Client: The target is the transcriptional regulator BetI from Sporosarcina: MTNRAIQKSRMWKYFIEATKEIIEQEGIHHVTIRKVADRAGYNSATIYNYFKELSHLVFFASLKMLKSYVDDVTTYMARGQNSYEKYMLAWECMCKHSFEKPELFHAVFIQDLGNQPHKLIEEYYSIYPAELINVPTELKSILFERNITKRGLSLLDNAAEEGHIKREDVEEINEMTILIWQGMLSNMLNNRTEYDSQVAASRTMHYIEKTVHSALKNKLPS

The starting design is a 66-residue minibinder: MKKYTRDDVMMMISALLKAAVENGGNAELAQEAKDVLHDLSESEGTEEEIRRFADRLMAIAAKYLN

This is the structural model for those sequences.
Amino acid sequence: MTNRAIQKSRMWKYFIEATKEIIEQEGIHHVTIRKVADRAGYNSATIYNYFKELSHLVFFASLKMLKSYVDDVTTYMARGQNSYEKYMLAWECMCKHSFEKPELFHAVFIQDLGNQPHKLIEEYYSIYPAELINVPTELKSILFERNITKRGLSLLDNAAEEGHIKREDVEEINEMTILIWQGMLSNMLNNRTEYDSQVAASRTMHYIEKTVHSALKNKLPS
Amino acid sequence: MKKYTRDDVMMMISALLKAAVENGGNAELAQEAKDVLHDLSESEGTEEEIRRFADRLMAIAAKYLN
């Protein structure tokens, strides 16, 4: 590894940690380049040598703060006996965590990150390679898929191949379930609902279950 | 000739990092896997580049895991 690469990784860690602290203390909307630079002990121009824009830095800090979700989804999906059950458990885990921290999940899964988003994920894990070991294979395809309308397709494709859901419904179910989740997340972000995170998760899972029910070949449990 | 994707290369890197941690740790293996991950993040990901990463990772595995 070159001295430039070692310095780059070290600097990224300083800025990511500073950003994480600001998010924890003040909230994600209070992150600015100046605050990150001041917290890390550098000037603002130095940050732009390492991060193209603030949204990329917020993405890295947010992804690091979602480690509990990443670890928990492994446990959730391990309870599934087939790809359909794993799909539903993945949604359950997503709803549990995302409605508790809606701003972080928006920053990681929804925010427009430009034209090479796969490179941001690879850059993150080049900084924190030990974290890559524990990411389940199924989650890797979700994290690496930057087109939101394509996320979840691999699990649903597997469920269809295993004979649990109708193949012709896969794309519609995927789109509808993502829209349901995004709608509730938007309501949480904008204070457009009286639901706390637990109620939002329960109701969203109910809607997702109703959506998928019409596509089941064997109607529970597989 | 086998075709590899960026995801395939990430999976191979993950497997080597896991192997490096298991069996009492192997800092050299871990560092070589991290070096490929860094180079991947800097790459445009042409089919040829991805194939070379996969070949490099297979050579690393042969060096440390035989």

How does it sit?

Consultant: Every structure and binding outcome here is predicted, not measured. The binder's first helix lays Met10, Ser14 and Leu17 across a largely hydrophobic patch formed by the target's Tyr125, Pro129, Leu132, Ile133 and Phe144. Its second helix and the following loop meet a more polar stretch around target Lys119, Glu122 and Glu123. This design is our reference until a mutant improves on it.

Client: What does Met10→Val + Gln31→Leu do to the binder?

Consultant: The modelled interaction gets much weaker. Met10 nestles among target Glu122, Tyr125, Leu132 and Phe144, while Gln31 only grazes target Met1. The mutant cannot be placed reliably. Valine may be too short, though the edits aren't separated.

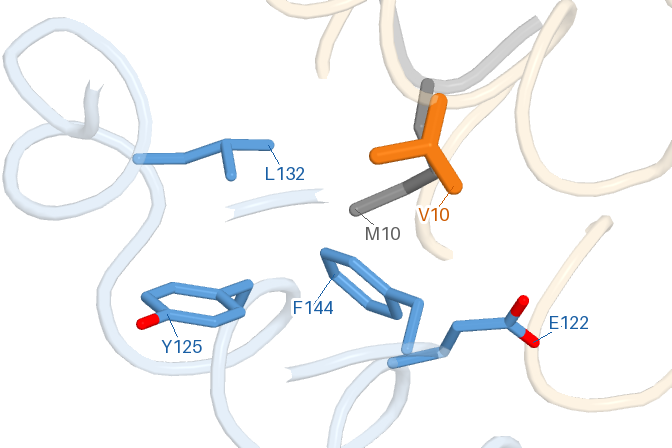
Met10→Val, old side chain gray and new orange, with target Glu122, Tyr125, Leu132 and Phe144 in blue. Each close-up shows one of several predicted models, with close polar atoms joined by dashes; the text goes by what most predictions agree on, which may be fewer bonds.

Client: And Leu37→Phe?

Consultant: It makes the modelled interaction far weaker. Leu37 rests against target Tyr125 and Ser126, and with phenylalanine no dependable pose emerges. The ring is probably too bulky there.

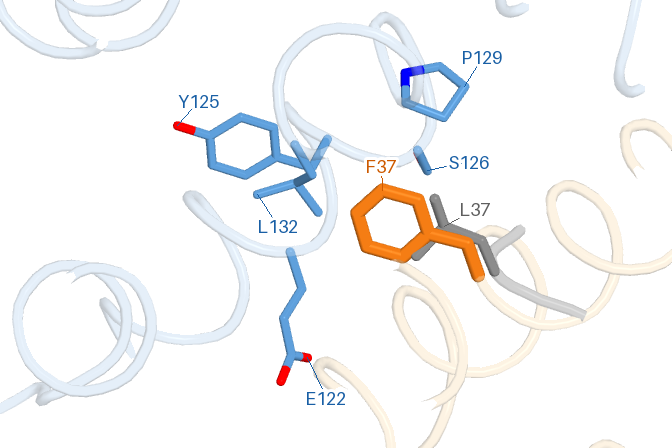
Leu37→Phe beside target Tyr125, Ser126 and Pro129.

Client: What about Lys18→Tyr?

Consultant: Much weaker in the model. Lys18 leans on target Ile133, perhaps through a flexible stem that a rigid ring cannot mimic, but the mutant's placement is too uncertain to tell.

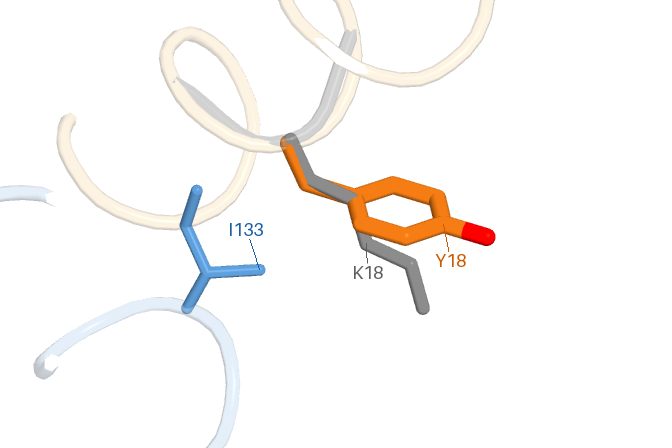
Lys18→Tyr, overlaid on the earlier pose, near target Ile133.

Client: Glu44→Met?

Consultant: The modelled interaction weakens sharply. From the loop, Glu44 hydrogen-bonds to target Gln116 and forms a salt bridge with target Lys119. Methionine can replace neither, which may be why the mutant finds no clear position.

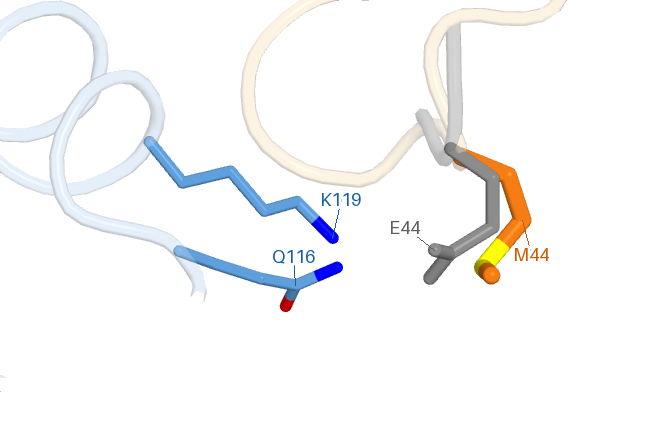
Glu44→Met, overlaid on the earlier pose, with target Gln116 and Lys119.

Client: How does Met10→Ile fare?

Consultant: The modelled interaction gets weaker, and the pose becomes uncertain. Isoleucine, like valine, branches near the backbone, so methionine's long, flexible chain may reach better between target Tyr125, Leu132 and Phe144.

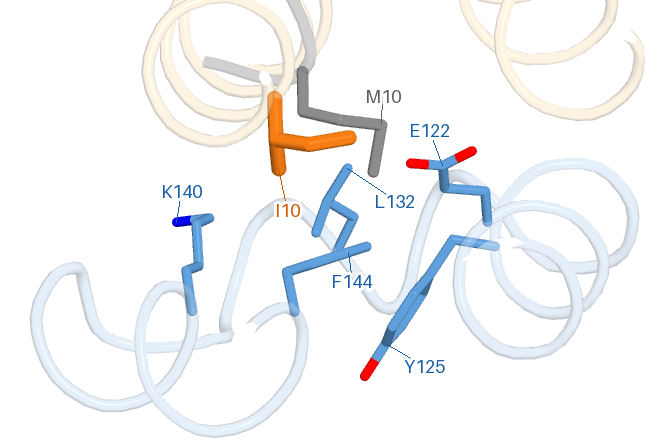
Met10→Ile among target Tyr125, Leu132 and Phe144.

Client: And Asp7→Leu?

Consultant: The modelled interaction gets stronger, and this mutant becomes the reference. Aspartate only brushes target Phe144, whereas leucine settles against target Lys140, Ser141 and Phe144. A nonpolar side chain plausibly suits that ring and the lysine's hydrocarbon stem.

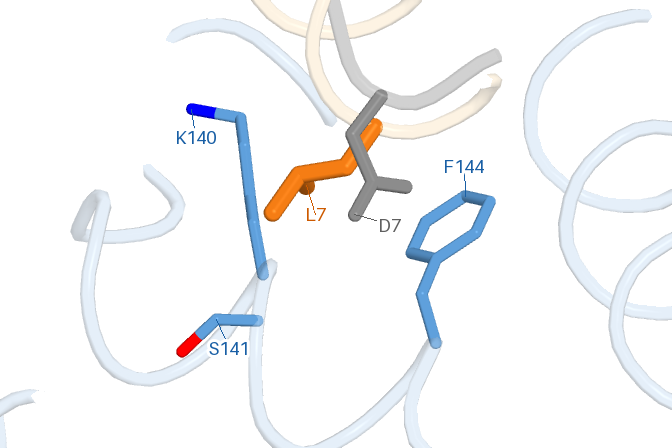
Asp7→Leu with target Lys140, Ser141 and Phe144.

Client: What comes of Arg6→Gln + Phe53→Leu?

Consultant: A far weaker modelled interaction, with no trustworthy pose. Arg6 has a hydrogen bond to target His118 and a salt bridge to target Glu122, and neutral glutamine cannot keep that bridge. Phe53, in the third helix, has no consistent target contact but might support the fold. Either edit could be responsible.

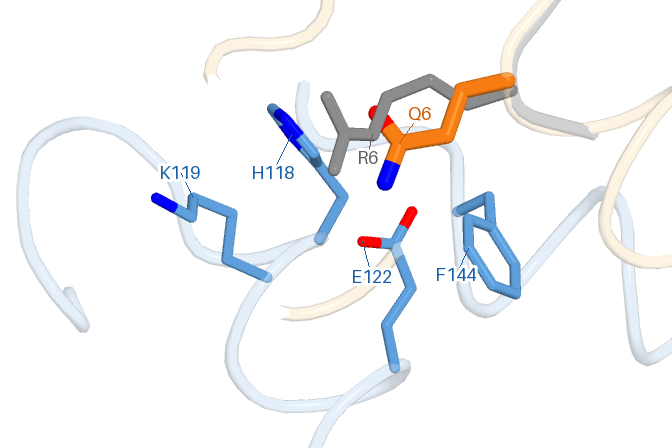
Arg6→Gln, overlaid on the earlier pose, near target His118 and Glu122.

Client: Leu7→Phe + Asp35→Tyr?

Consultant: Together they weaken the modelled interaction. Phe7 touches the same residues as leucine, while Tyr35 keeps aspartate's hydrogen bond to the backbone of target Met1 and adds packing there. These contacts don't explain the decline.

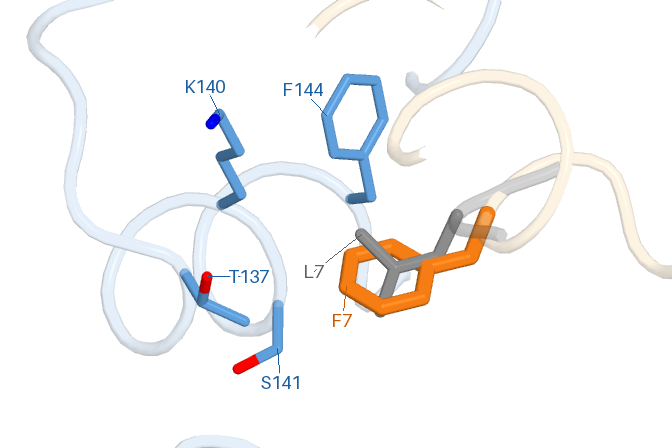
Leu7→Phe beside target Lys140, Ser141 and Phe144.

Client: What about Val21→His?

Consultant: The modelled interaction comes out weaker. Both side chains merely skim target Ile133, and binder Glu44 picks up a hydrogen bond to target Gln116, so the contacts offer no clear cause.

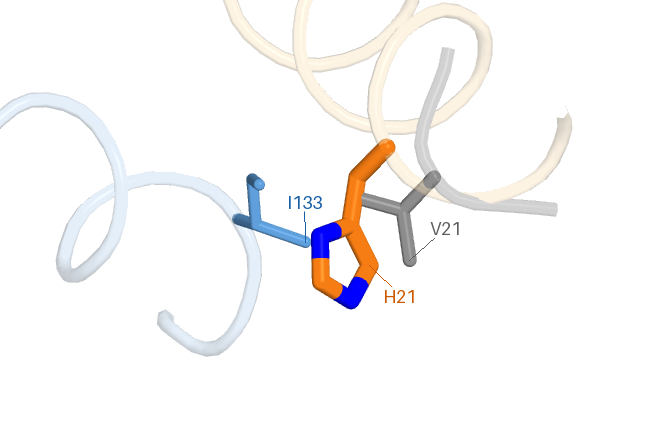
Val21→His near target Ile133.

Client: And Arg6→His + Val21→His?

Consultant: The modelled interaction gets much stronger, and both edits enter the reference. His6 stays against target His118 and replaces the salt bridge to target Glu122 with a hydrogen bond. Binder Leu40 gains a backbone hydrogen bond to target Lys119, while His21 makes no lasting contact. Since Val21→His alone is unfavorable, the gain points to His6, whose compact ring may let the binder seat better.

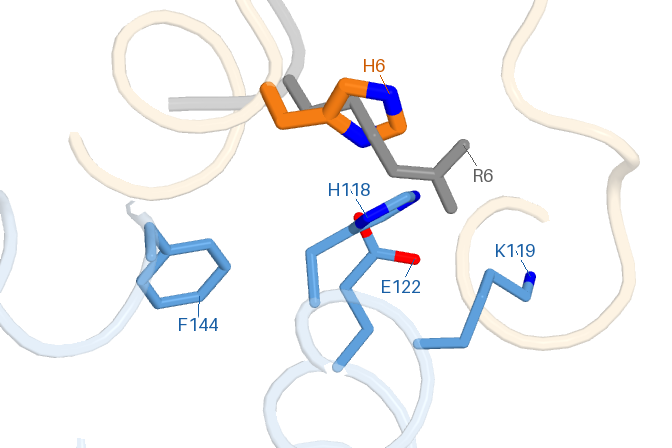
Arg6→His with target His118, Lys119, Glu122 and Phe144.

Client: Leu17→His + Lys18→Leu?

Consultant: That pair leaves the modelled interaction much weaker and the pose unresolved. Leu17 covers target Pro129 and Ile133, and Lys18 also meets that isoleucine. Polar histidine may suit this greasy surface poorly, though neither edit is isolated.

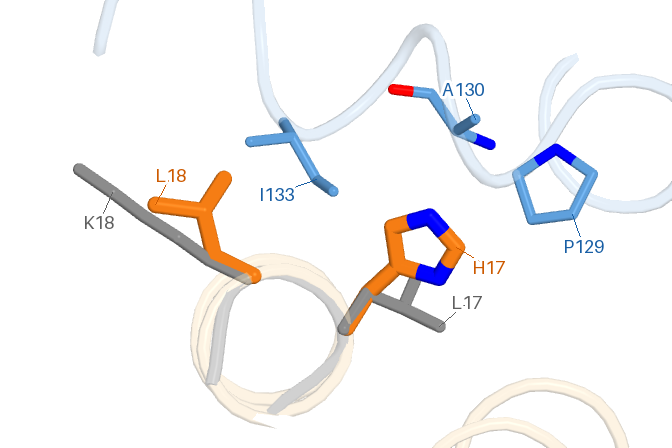
Leu17→His + Lys18→Leu, overlaid on the earlier pose, by target Pro129 and Ile133.

Client: How about Met11→Val?

Consultant: It strengthens the modelled interaction, so Val11 joins the reference. Either residue has only glancing contact with target Thr137 and Lys140, but binder His6 now reaches target Phe144. The benefit may be indirect, through a small shift in seating.

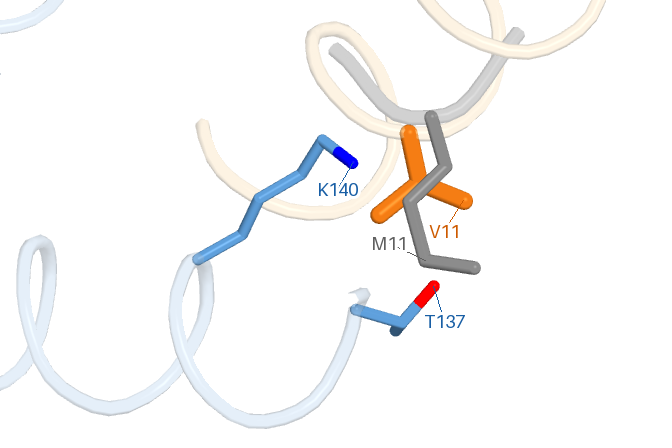
Met11→Val near target Thr137 and Lys140.

Client: His38→Asp?

Consultant: The modelled interaction becomes far weaker. His38 lightly touches target Met1, Ala5 and Ser126. Aspartate forms a hydrogen bond to that serine, but binder His6 loses target Phe144. Extra negative charge near the target's glutamates may also be costly.

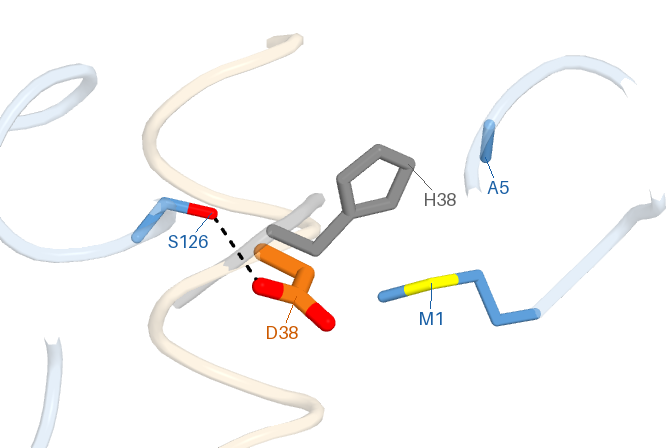
His38→Asp with target Met1, Ala5 and Ser126.

Client: What does His38→Tyr + Leu40→Asn give?

Consultant: A much weaker modelled interaction. Tyr38 rests on target Ala5, and Asn40 trades leucine's packing against target Glu122 for a hydrogen bond. Binder Glu42 ends up near the like-charged target Glu123, and binder His6 leaves target Phe144. Repulsion and lost packing could both contribute, with neither edit singled out.

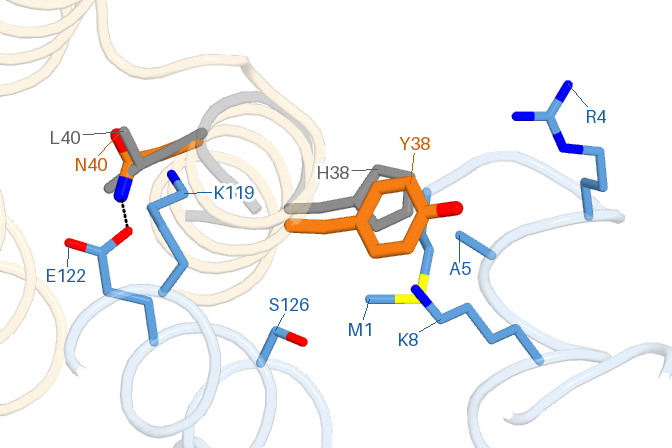
His38→Tyr + Leu40→Asn near target Ala5, Lys119 and Glu122.

Client: And His6→Met + Ser14→Thr?

Consultant: The modelled interaction weakens greatly. Met6 lies against target Phe144 and Arg146, without histidine's hydrogen bonds to target His118 and Glu122. Thr14 touches target Lys140 but lacks serine's hydrogen bonds to it and to the backbone of target Leu132. The backbone of binder Leu40, Ser43 and Glu44 now bonds to target Arg146, suggesting that the paired edits shift the whole binder.

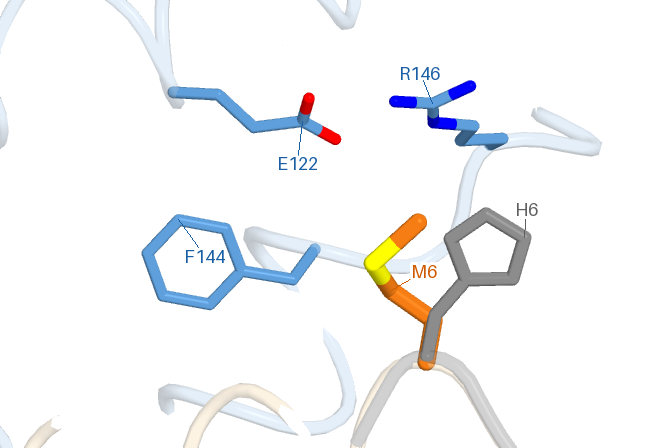
His6→Met, with the old binder overlaid on the new pose, near target Glu122, Phe144 and Arg146.

Client: Which design is best overall?

Consultant: The one carrying Arg6→His + Asp7→Leu + Met11→Val + Val21→His. Its modelled interaction is much stronger than the starting design's, and its interface is confidently predicted. Its sequence is: MKKYTHLDVMVMISALLKAAHENGGNAELAQEAKDVLHDLSESEGTEEEIRRFADRLMAIAAKYLN

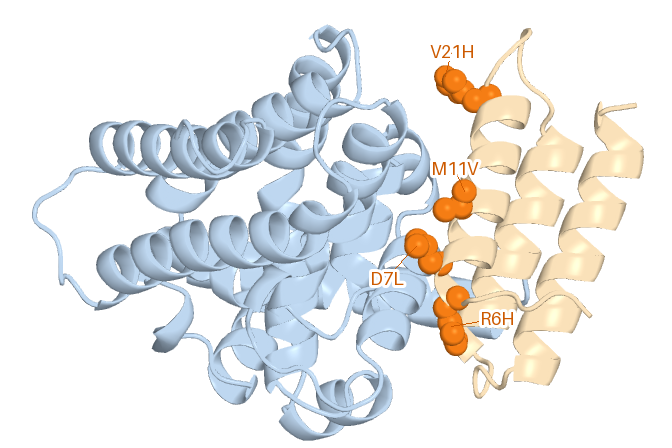
The final complex, target pale blue and binder pale orange, with side chains that differ from the start as orange spheres.

Client: So what does this target want from a binder?

Consultant: On the first helix, the predictions favor histidine at 6, hydrogen-bonding to target His118 and Glu122, and nonpolar side chains along the hydrophobic patch: leucine at 7 and 17, and flexible methionine at 10. Valine does better than methionine at peripheral position 11. The best design also keeps a small hydrogen-bonding serine at 14 and lysine at 18.

Further along, they favor leucine at 37 and 40, Glu42 paired with target Lys8, backbone hydrogen bonds to target Lys119, and glutamate over methionine at 44. They argue against beta-branched residues at 10, aromatic replacements at 18 or 37, and aspartate at 38, where even a new hydrogen bond accompanies much weaker predicted binding.